Fitting an antibody Fv to an XRE family regulator

An arginine on a helix, just ahead of a short glycine-containing loop, marks the binding site on our target, an XRE family transcriptional regulator from Cyanophyceae. Nothing here has been tested at the bench: the structures and all effects on binding are model predictions.

Target: MLTAEEFRFARAIDLERLTGIDASCFAAWSKTRQISERNLEAIATALSMTKGEVLRGFELRRQDTQLATQVSSRLKELTAS

Starting Fv: VH: EVQLQQSGPVLVKPGASVKISCKASGYTSIGGNIHWVRQSNGKSLEWIGRINLNTGYTSYKHNFKDKASLTVDKSSSTAYMELHSLTSEDSAVYYCARLDFDYWGQGTTLTVSS VL: QAVVTQESALTTSPGETVTLTCRSSTGAVTDGHYVNWVQEKPDHLFTGLIAGTNNRVPGVPARFSGSLIGDKAALTITGAQTEDEAIYFCALQRRLKTVFGGGTKLTVL

Predicted structure:
């Protein structure tokens, strides 16, 4: 059984391998794209997770992506001076 | 213990269809997925496709899309491969393997002969 | 269509280190591929060795290791043994598809 924290750090290629859903979908859902109920159910079933845990996992991944963007912008500011 | 038990050898005429089974037992890992692979005359391996045992989601090698149909019976943890419009070129040993190719079925010999 | 290429045959000796490679026609093999190594011994005995580039399957001897070297995937046998004489296949998984290499026949003399 995969936890929301394990899902948070799983590589998109491993999620693809385990679920049968293309890795690009996981990348998109971890940014801005809304996930359909059908795909949410499929992921939950394939990973033996609840839909709530899958959603929590995606929320954590989205936060990580946003933080990475902020850090990258910060570093560009530091090197541009 | 993980075991992949395949159905027995098949001898058929050209044009026939056959259905090969792969029963998974002792299998407890997340992402129960089965790959299908064939080997002709002891030569290289050809990947045919994969199926998720829990969802039934499939992916096929493009040239096998019309040749093979993968299905699953969730209640028995059994994957099936149906092969269509068989020719002598389809004569091979067919294997199921689990997700990481770590465990393989014993193989099913298919002979297509007129 | 990706073609995965391996050495057709290699010869080594007991105690030597040998490296088998796996190349893709579509470009470099990277961490965006899920790389597997499989051993075939006589009478079609298939066993998995390496999953996900460098993860040894439980029970596989420590002399087997996997890596990425340059643009290729590699299987290294450190201190080859006579029982390692076999055919070795790599398999590359990407975008829900898998492509097997042609296999390397390893002879240990």
């Amino acid at each position: 059984m995969l936890t929301a924290e394990e899902f948070r750090f799983a590589r998109a290629i491993d999620l693809e391998r385990l679920t049968g859903i293309d890795a690009s979908c996981f990348a998109a859902w971890s940014k801005t794209r809304q996930i359909s109920e059908r795909n949410l159910e499929a992921i939950a079933t394939a990973l033996s997770m609840t839909k709530g845990e899958v959603l929590r996992g995606f929320e954590l991944r989205r936060q990580d992506t946003q933080l990475a963007t902020q850090v990258s912008s910060r570093l560009k500011e530091l090197t541009a001076s | 213990e993980v075991q992949l038990q395949q159905s027995g050898p098949v001898l058929v005429k050209p044009g026939a269809s056959v259905k090969i089974s792969c029963k998974a037992s002792g299998y407890t890992s997340i992402g129960g997925n089965i790959h299908w692979v064939r080997q002709s005359n002891g030569k290289s391996l050809e990947w045919i496709g994969r199926i998720n045992l829990n969802t039934g989601y499939t992916s096929y090698k493009h040239n096998f899309k019309d040749k093979a149909s993968l299905t699953v019976d969730k209640s028995s943890s059994t994957a099936y491969m149906e092969l269509h419009s068989l020719t002598s070129e389809d004569s091979a040993v067919y294997y199921c393997a689990r997700l990481d190719f770590d465990y393989w079925g014993q193989g099913t010999t298919l002979t297509v002969s007129s | 269509q990706a073609v995965v290429t391996q050495e057709s045959a290699l010869t080594t000796s007991p105690g030597e280190t040998v490296t088998l490679t796996c190349r893709s026609s579509t470009g470099a093999v990277t961490d965006g591929h899920y790389v597997n190594w499989v051993q075939e011994k006589p009478d079609h005995l298939f066993t998995g060795l390496i999953a996900g580039t460098n993860n040894r399957v439980p029970g596989v001897p420590a002399r087997f290791s996997g890596s990425l070297i340059g643009d290729k995937a590699a299987l290294t046998i450190t201190g080859a043994q006579t029982e390692d004489e076999a055919i070795y296949f790599c398999a590359l998984q990407r975008r829900l598809k898998t492509v097997f290499g042609g296999g390397t026949k390893l002879t240990v003399l």

Numbering runs sequentially along each chain. Binder residues are marked heavy or light, and unmarked residues belong to the target. Each mutant is built on, and compared with, the working design, meaning the best one so far.

1. Problem: Heavy Tyr57, in CDR-H2, rests against the target's Ile21 and Ala42. Would heavy Y57I make a stronger or a weaker candidate? Solution: Stronger, by prediction, and it becomes the working design. The isoleucine lies on Gly20 and Ile21, so a compact, branched side chain may fit this loop better than a ring. The gain comes even though light Tyr34 loses its hydrogen bond to Arg17.

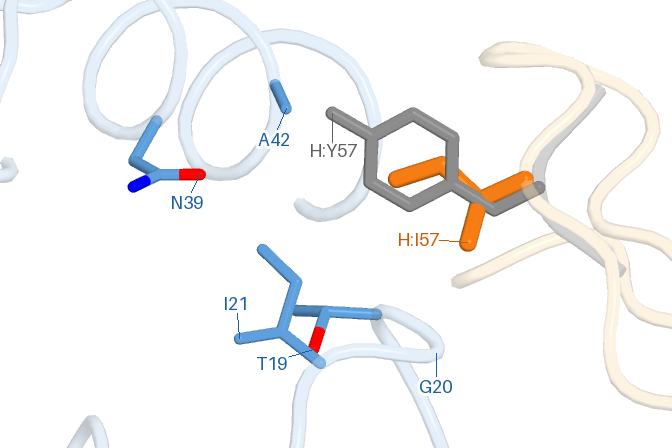
Heavy Y57I near Gly20, Ile21 and Ala42, with the old side chain gray, the new one orange and target residues blue. Dashes in these pictures mark polar contacts in a single prediction; the discussion ignores those that don't recur across predictions.

2. Problem: Heavy Ile30, in CDR-H1, nestles among Met1, Leu2, Leu18 and Leu47, while heavy Asn52, in CDR-H2, hydrogen-bonds to the Leu18 backbone. Do heavy I30T and N52R together weaken the interaction? Solution: Yes, predicted binding falls sharply, and the mutant cannot be placed reliably. Threonine may be too polar for that greasy patch, or arginine too long for its spot; the pair does not tell us which.

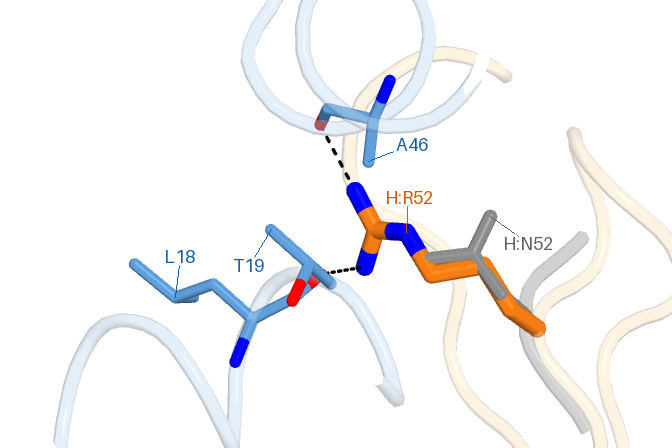
Heavy N52R beside Leu18, Thr19 and Ala46.

3. Problem: Heavy Asp100, in CDR-H3, forms a salt bridge with Arg17. What is the call on heavy D100T: keep, cut or indifferent? Solution: Cut; predicted binding is far worse, with no dependable pose. Threonine has no charge to pair with the arginine, and since this mutation stands alone, the salt bridge looks like an anchor.

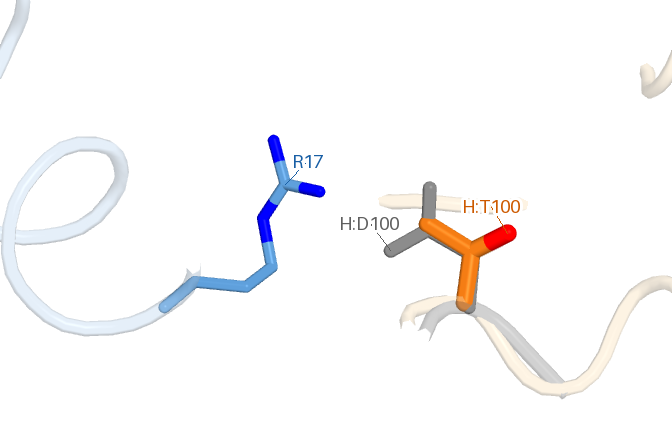
Heavy D100T, laid onto the earlier design's pose, with Arg17.

4. Problem: Heavy Ile30 fills its hydrophobic patch, and heavy Leu99 leans on Arg17. Light Leu96, in CDR-L3, covers Glu16 and Gly20 through Asp22, its backbone hydrogen-bonding to Glu16. Would heavy I30T and L99R with light L96F be stronger or weaker? Solution: Much weaker, the model says, and the pose is uncertain. A new arginine could repel Arg17, though either of the other mutations could also be responsible.

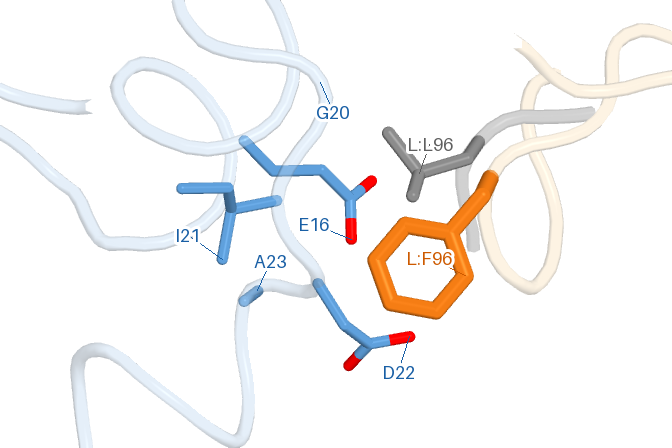
Light L96F, laid onto the earlier design's pose, with Glu16 and Gly20 through Ala23.

5. Problem: Heavy Ile30 contacts Met1 and nearby leucines, heavy Thr55 sits on Ala42, Thr45 and Ala46, and the light Arg95 backbone hydrogen-bonds to Glu16. Do heavy I30A and T55G with light R95P weaken the interaction? Solution: Yes, severely in the prediction, and no convincing complex emerges. Alanine and glycine remove packing surface, while proline lacks a backbone NH and may bend CDR-L3. Their effects cannot be separated.

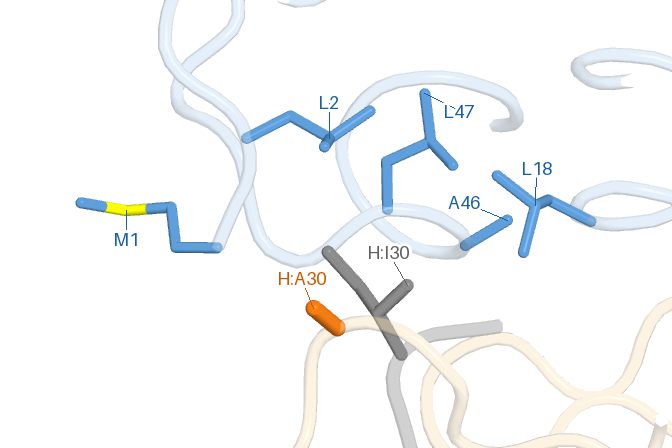
Heavy I30A with Met1, Leu2, Leu18, Ala46 and Leu47.

6. Problem: Light His33, in CDR-L1, only grazes Ile13. Is light H33Y a keep, a cut or indifferent? Solution: Indifferent; computed binding is about flat, and the working design stays. Tyrosine makes the same glancing contact, which suggests a position on the rim. A backbone hydrogen bond between heavy Gly31 and Ala46 disappears at no evident cost.

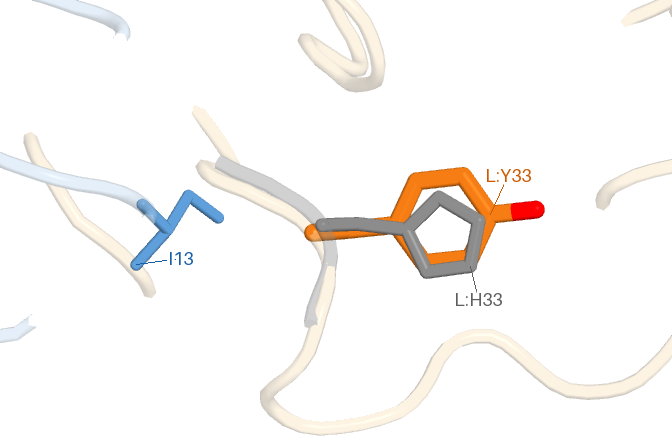
Light H33Y next to Ile13.

7. Problem: Heavy Leu99 and light Tyr34, in CDR-L1, both press against Arg17. Would heavy L99Y with light Y34W be a stronger or a weaker candidate? Solution: Far weaker, it is predicted, with no trustworthy placement. Both side chains grow and may crowd the arginine, but neither is tested alone.

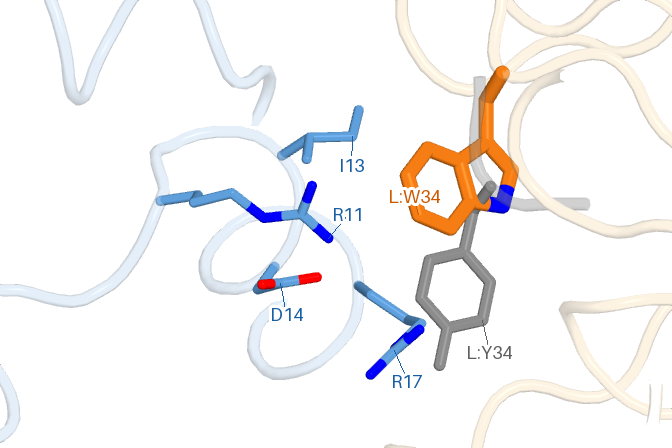
Light Y34W with Arg11, Ile13, Asp14 and Arg17.

8. Problem: Heavy Ile57 lies on Gly20 and Ile21, and light Arg94, in CDR-L3, brushes Glu16. Do heavy I57L and light R94G weaken the interaction? Solution: Yes, modelled binding drops steeply. Leucine merely skims Thr19 through Ile21 and Ala42, and the glycine hardly meets Ile13 and Glu16. Heavy Ile30 also leaves Leu2, and heavy Thr55 leaves Ala42. Leucine's different branching may fit poorly, or glycine may loosen CDR-L3.

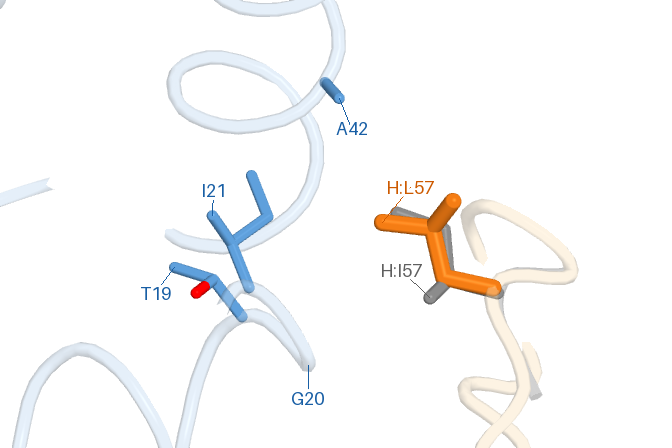
Heavy I57L with Thr19, Gly20, Ile21 and Ala42.

9. Problem: Heavy Gly32, in CDR-H1, has no lasting target contact, and heavy Asn52 hydrogen-bonds to the Leu18 backbone. Should heavy G32N with N52H be kept, cut or met with indifference? Solution: Keep; predicted binding improves, and both mutations enter the working design. Heavy Asn32 still makes no steady contact, while heavy His52 trades the hydrogen bond for packing on Ala46. Heavy Ile30 lets go of Leu2, and the heavy Gly31 bond to Ala46 is lost. The ring's packing may help, but so might a change in loop shape from replacing glycine.

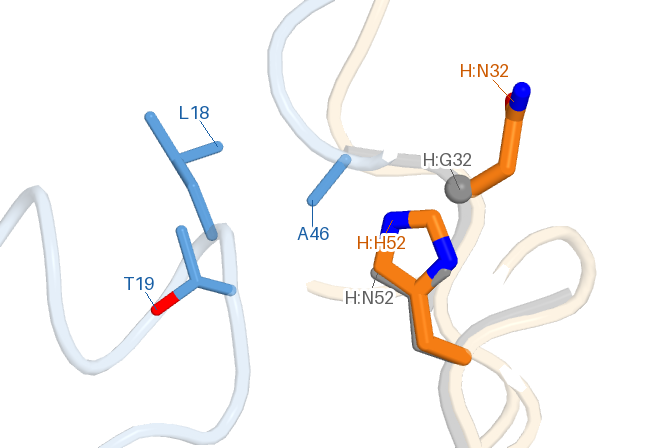
Heavy N52H and G32N with Leu18, Thr19 and Ala46.

10. Problem: Light Gln93, in CDR-L3, just reaches Arg17. Would light Q93E be stronger or weaker? Solution: Neither; it is predicted to be about equivalent and is not adopted. Glutamate could pair with arginine, but here the contact stays faint. Meanwhile light Leu96 loses its backbone bond to Glu16 and its contact with Asp22.

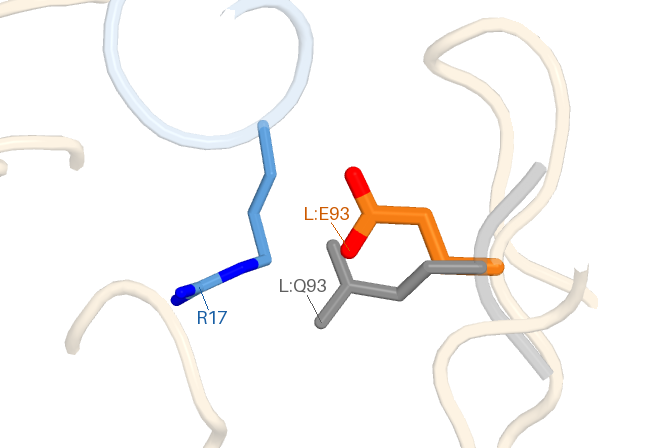
Light Q93E near Arg17.

11. Problem: Heavy Asn33 hydrogen-bonds to the Leu18 backbone, heavy Thr55 covers Ala42, Thr45 and Ala46, and light Val57, in CDR-L2, has no steady contact. Do heavy N33V and T55I with light V57L weaken the interaction? Solution: No, it is predicted to tighten, and all three join the working design. Heavy Val33 only brushes Arg17 and Leu18, heavy Ile55 packs on Ala42 and Thr45, and light Leu57 stays uninvolved. Heavy His52 now bonds to the Leu18 backbone and rests on Thr19, and light Tyr34 regains its bond to Arg17. Heavy Ile57 slips off Ile21, and light Leu96 off Asp22. Isoleucine plausibly suits the helix's methyl groups, but the credit belongs to the set.

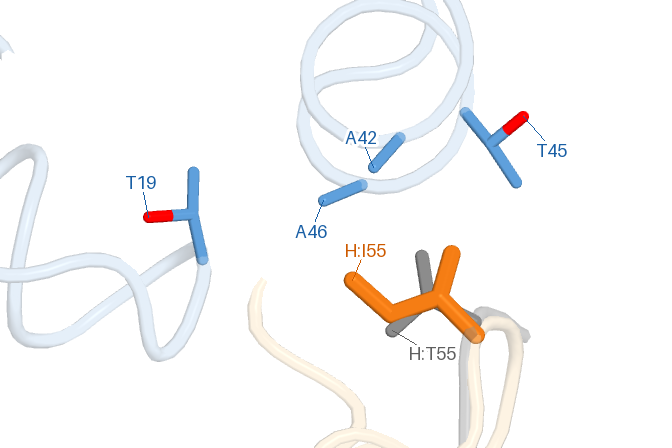
Heavy T55I with Thr19, Ala42, Thr45 and Ala46.

12. Problem: In this working design, light Gln93 still scarcely meets Arg17. What is the call on light Q93E here? Solution: Indifferent; predicted binding hardly moves, so glutamine stays. The glutamate now packs on Arg17 and forms a salt bridge, but light Tyr34 loses its hydrogen bond there, so Arg17 may simply be exchanging partners. Elsewhere, the heavy Ser29 backbone bonds to Ser48, and Ile21 gains heavy Ile57 while losing light Leu96.

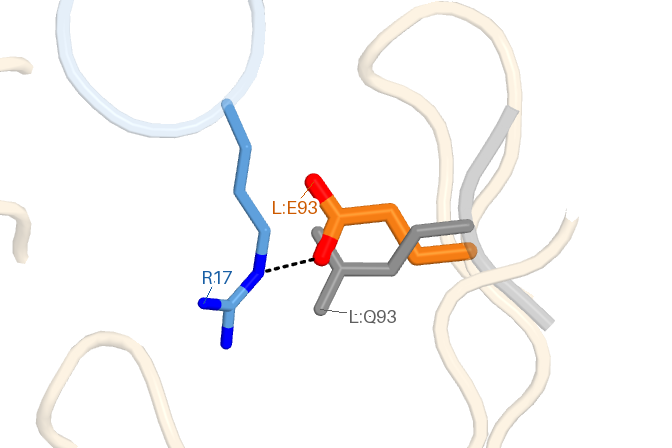
Light Q93E with Arg17.

13. Problem: Light His33 remains at the fringe of Ile13. Would light H33Y be stronger or weaker in the present background? Solution: Neither, according to the model, and histidine is retained. Tyrosine again only grazes Ile13, probably burying too little surface to matter.

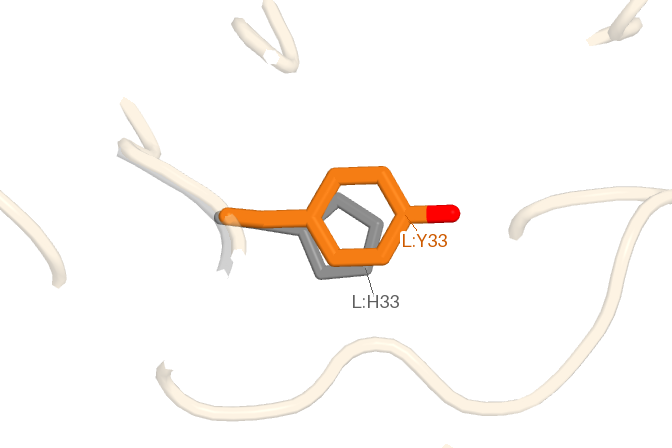
Light H33Y, with no target residue close enough to draw.

14. Problem: Light Lys97, in CDR-L3, makes no lasting contact with the target. Does light K97L weaken the interaction? Solution: No, predicted binding is essentially unaffected, and lysine stays. Leucine finds no partner either, so the lost charge and added hydrophobicity appear irrelevant to the interface.

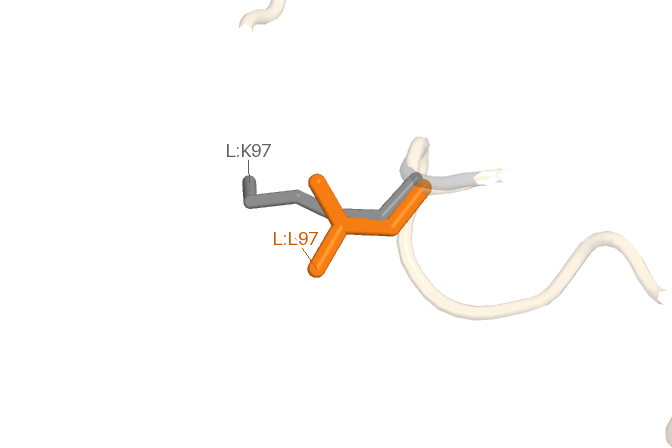
Light K97L, with no target residue within drawing range.

15. Problem: Light His33 skims Ile13, while light Leu96 lies across Glu16, Gly20 and Ile21, with a backbone bond to Glu16. Are light H33F and L96R a keep, a cut or indifferent? Solution: Indifferent; computed binding is about level, and neither is carried forward. Phenylalanine stays marginal. Arginine preserves leucine's contacts, reaches Asp22 and hydrogen-bonds to the Gly20 backbone, while heavy Ile57 regains Ile21. Its long stem probably stands in for leucine, but the contacts do not explain the lack of gain.

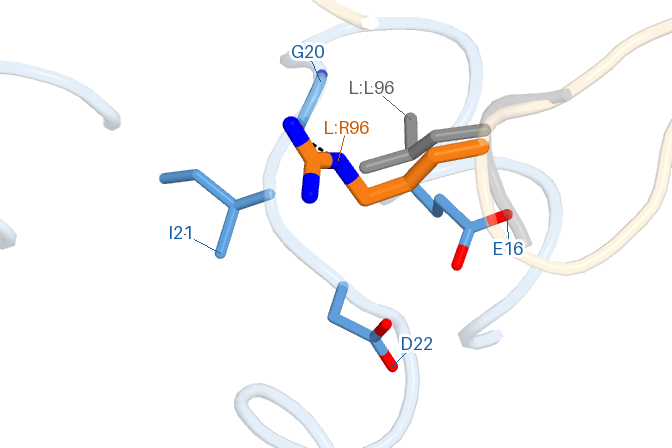
Light L96R with Glu16, Gly20, Ile21 and Asp22.

16. Problem: Heavy Ile30 packs against Leu18 and Leu47, heavy Arg50, in CDR-H2, hydrogen-bonds to the Arg17 backbone, and heavy Ile57 covers Gly20. Would heavy I30L, R50E and I57S together be stronger or weaker? Solution: Much weaker by prediction, with no reliable pose. Glutamate cannot donate a hydrogen bond to a backbone carbonyl, serine offers little packing, and leucine changes the shape of the contact. Any of these could contribute.

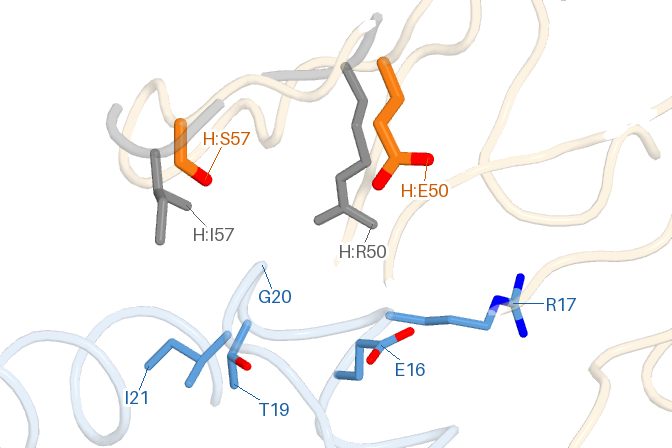
Heavy I57S and R50E with Glu16, Arg17 and Thr19 through Ile21.

17. Problem: Heavy Thr28, in CDR-H1, has no steady hold on the target. Does heavy T28S weaken the interaction? Solution: No, modelled binding is about the same, and threonine remains. Serine is equally detached, so the missing methyl group probably has no role at the interface.

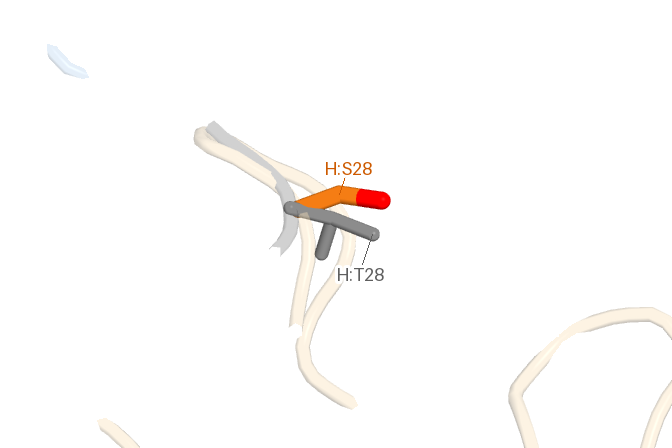
Heavy T28S, with no target residue near enough to show.

18. Problem: Light Tyr34 packs against Arg17 and hydrogen-bonds to it. Is light Y34G a keep, a cut or indifferent? Solution: Cut; predicted binding worsens greatly. Glycine has no steady target contact. Because mutants 1 and 12 lose the hydrogen bond without harm, the ring's packing is likely the more important loss.

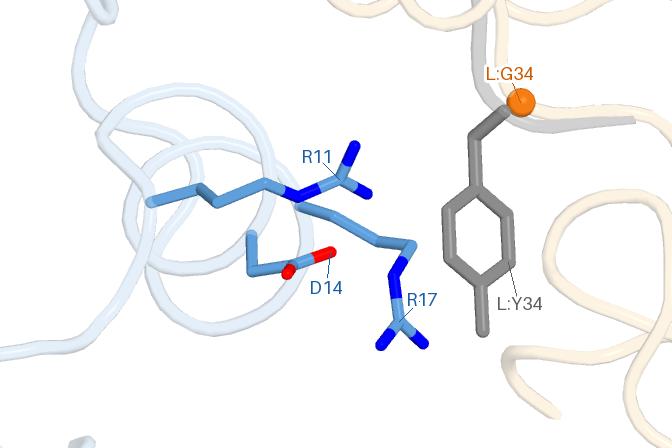
Light Y34G with Arg11, Asp14 and Arg17.

The best design is mutant 11, carrying heavy G32N, N33V, N52H, T55I and Y57I with light V57L. It is predicted to bind far better than the starting Fv, through a confidently modelled interface.

Final Fv: VH: EVQLQQSGPVLVKPGASVKISCKASGYTSIGNVIHWVRQSNGKSLEWIGRIHLNIGITSYKHNFKDKASLTVDKSSSTAYMELHSLTSEDSAVYYCARLDFDYWGQGTTLTVSS VL: QAVVTQESALTTSPGETVTLTCRSSTGAVTDGHYVNWVQEKPDHLFTGLIAGTNNRLPGVPARFSGSLIGDKAALTITGAQTEDEAIYFCALQRRLKTVFGGGTKLTVL

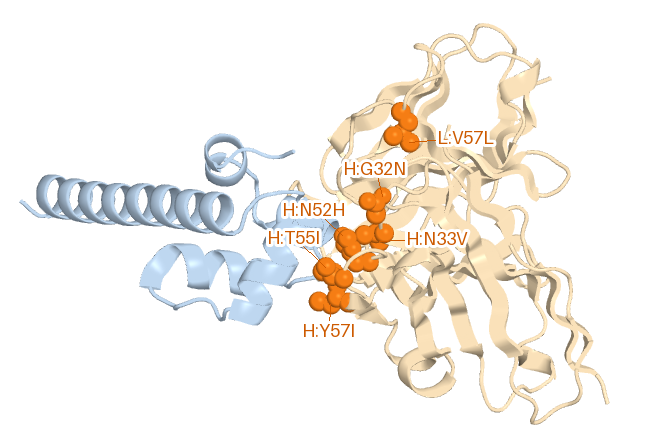
The whole final complex, with the target pale blue, the binder pale orange and side chains that differ from the start as orange spheres.

What does this target want? The predictions favor enclosing Arg17 with an acid at heavy 100, a tyrosine ring at light 34 and a leucine at heavy 99. Single mutations support the first two most directly. Around that center, the favored design hydrogen-bonds heavy Arg50 to the Arg17 backbone, heavy His52 to the Leu18 backbone, and the backbones of light 95 and 96 to Glu16. Branched hydrophobic side chains supply the packing: heavy Ile30 on Leu18 and Leu47, heavy Ile55 on Ala42 and Thr45, and heavy Ile57 on Gly20. Light 96 covers the same loop with leucine or, apparently, arginine.

The predictions argue against removing the acid or the ring beside Arg17. Combinations that enlarge the arginine's neighbors, reverse the charge at heavy 50, or replace heavy Ile30 or Ile57 also fare badly, though the individual causes remain unresolved. The changes tried at heavy 28 and light 33, 93 and 97 offer little predicted benefit, even when they add a salt bridge.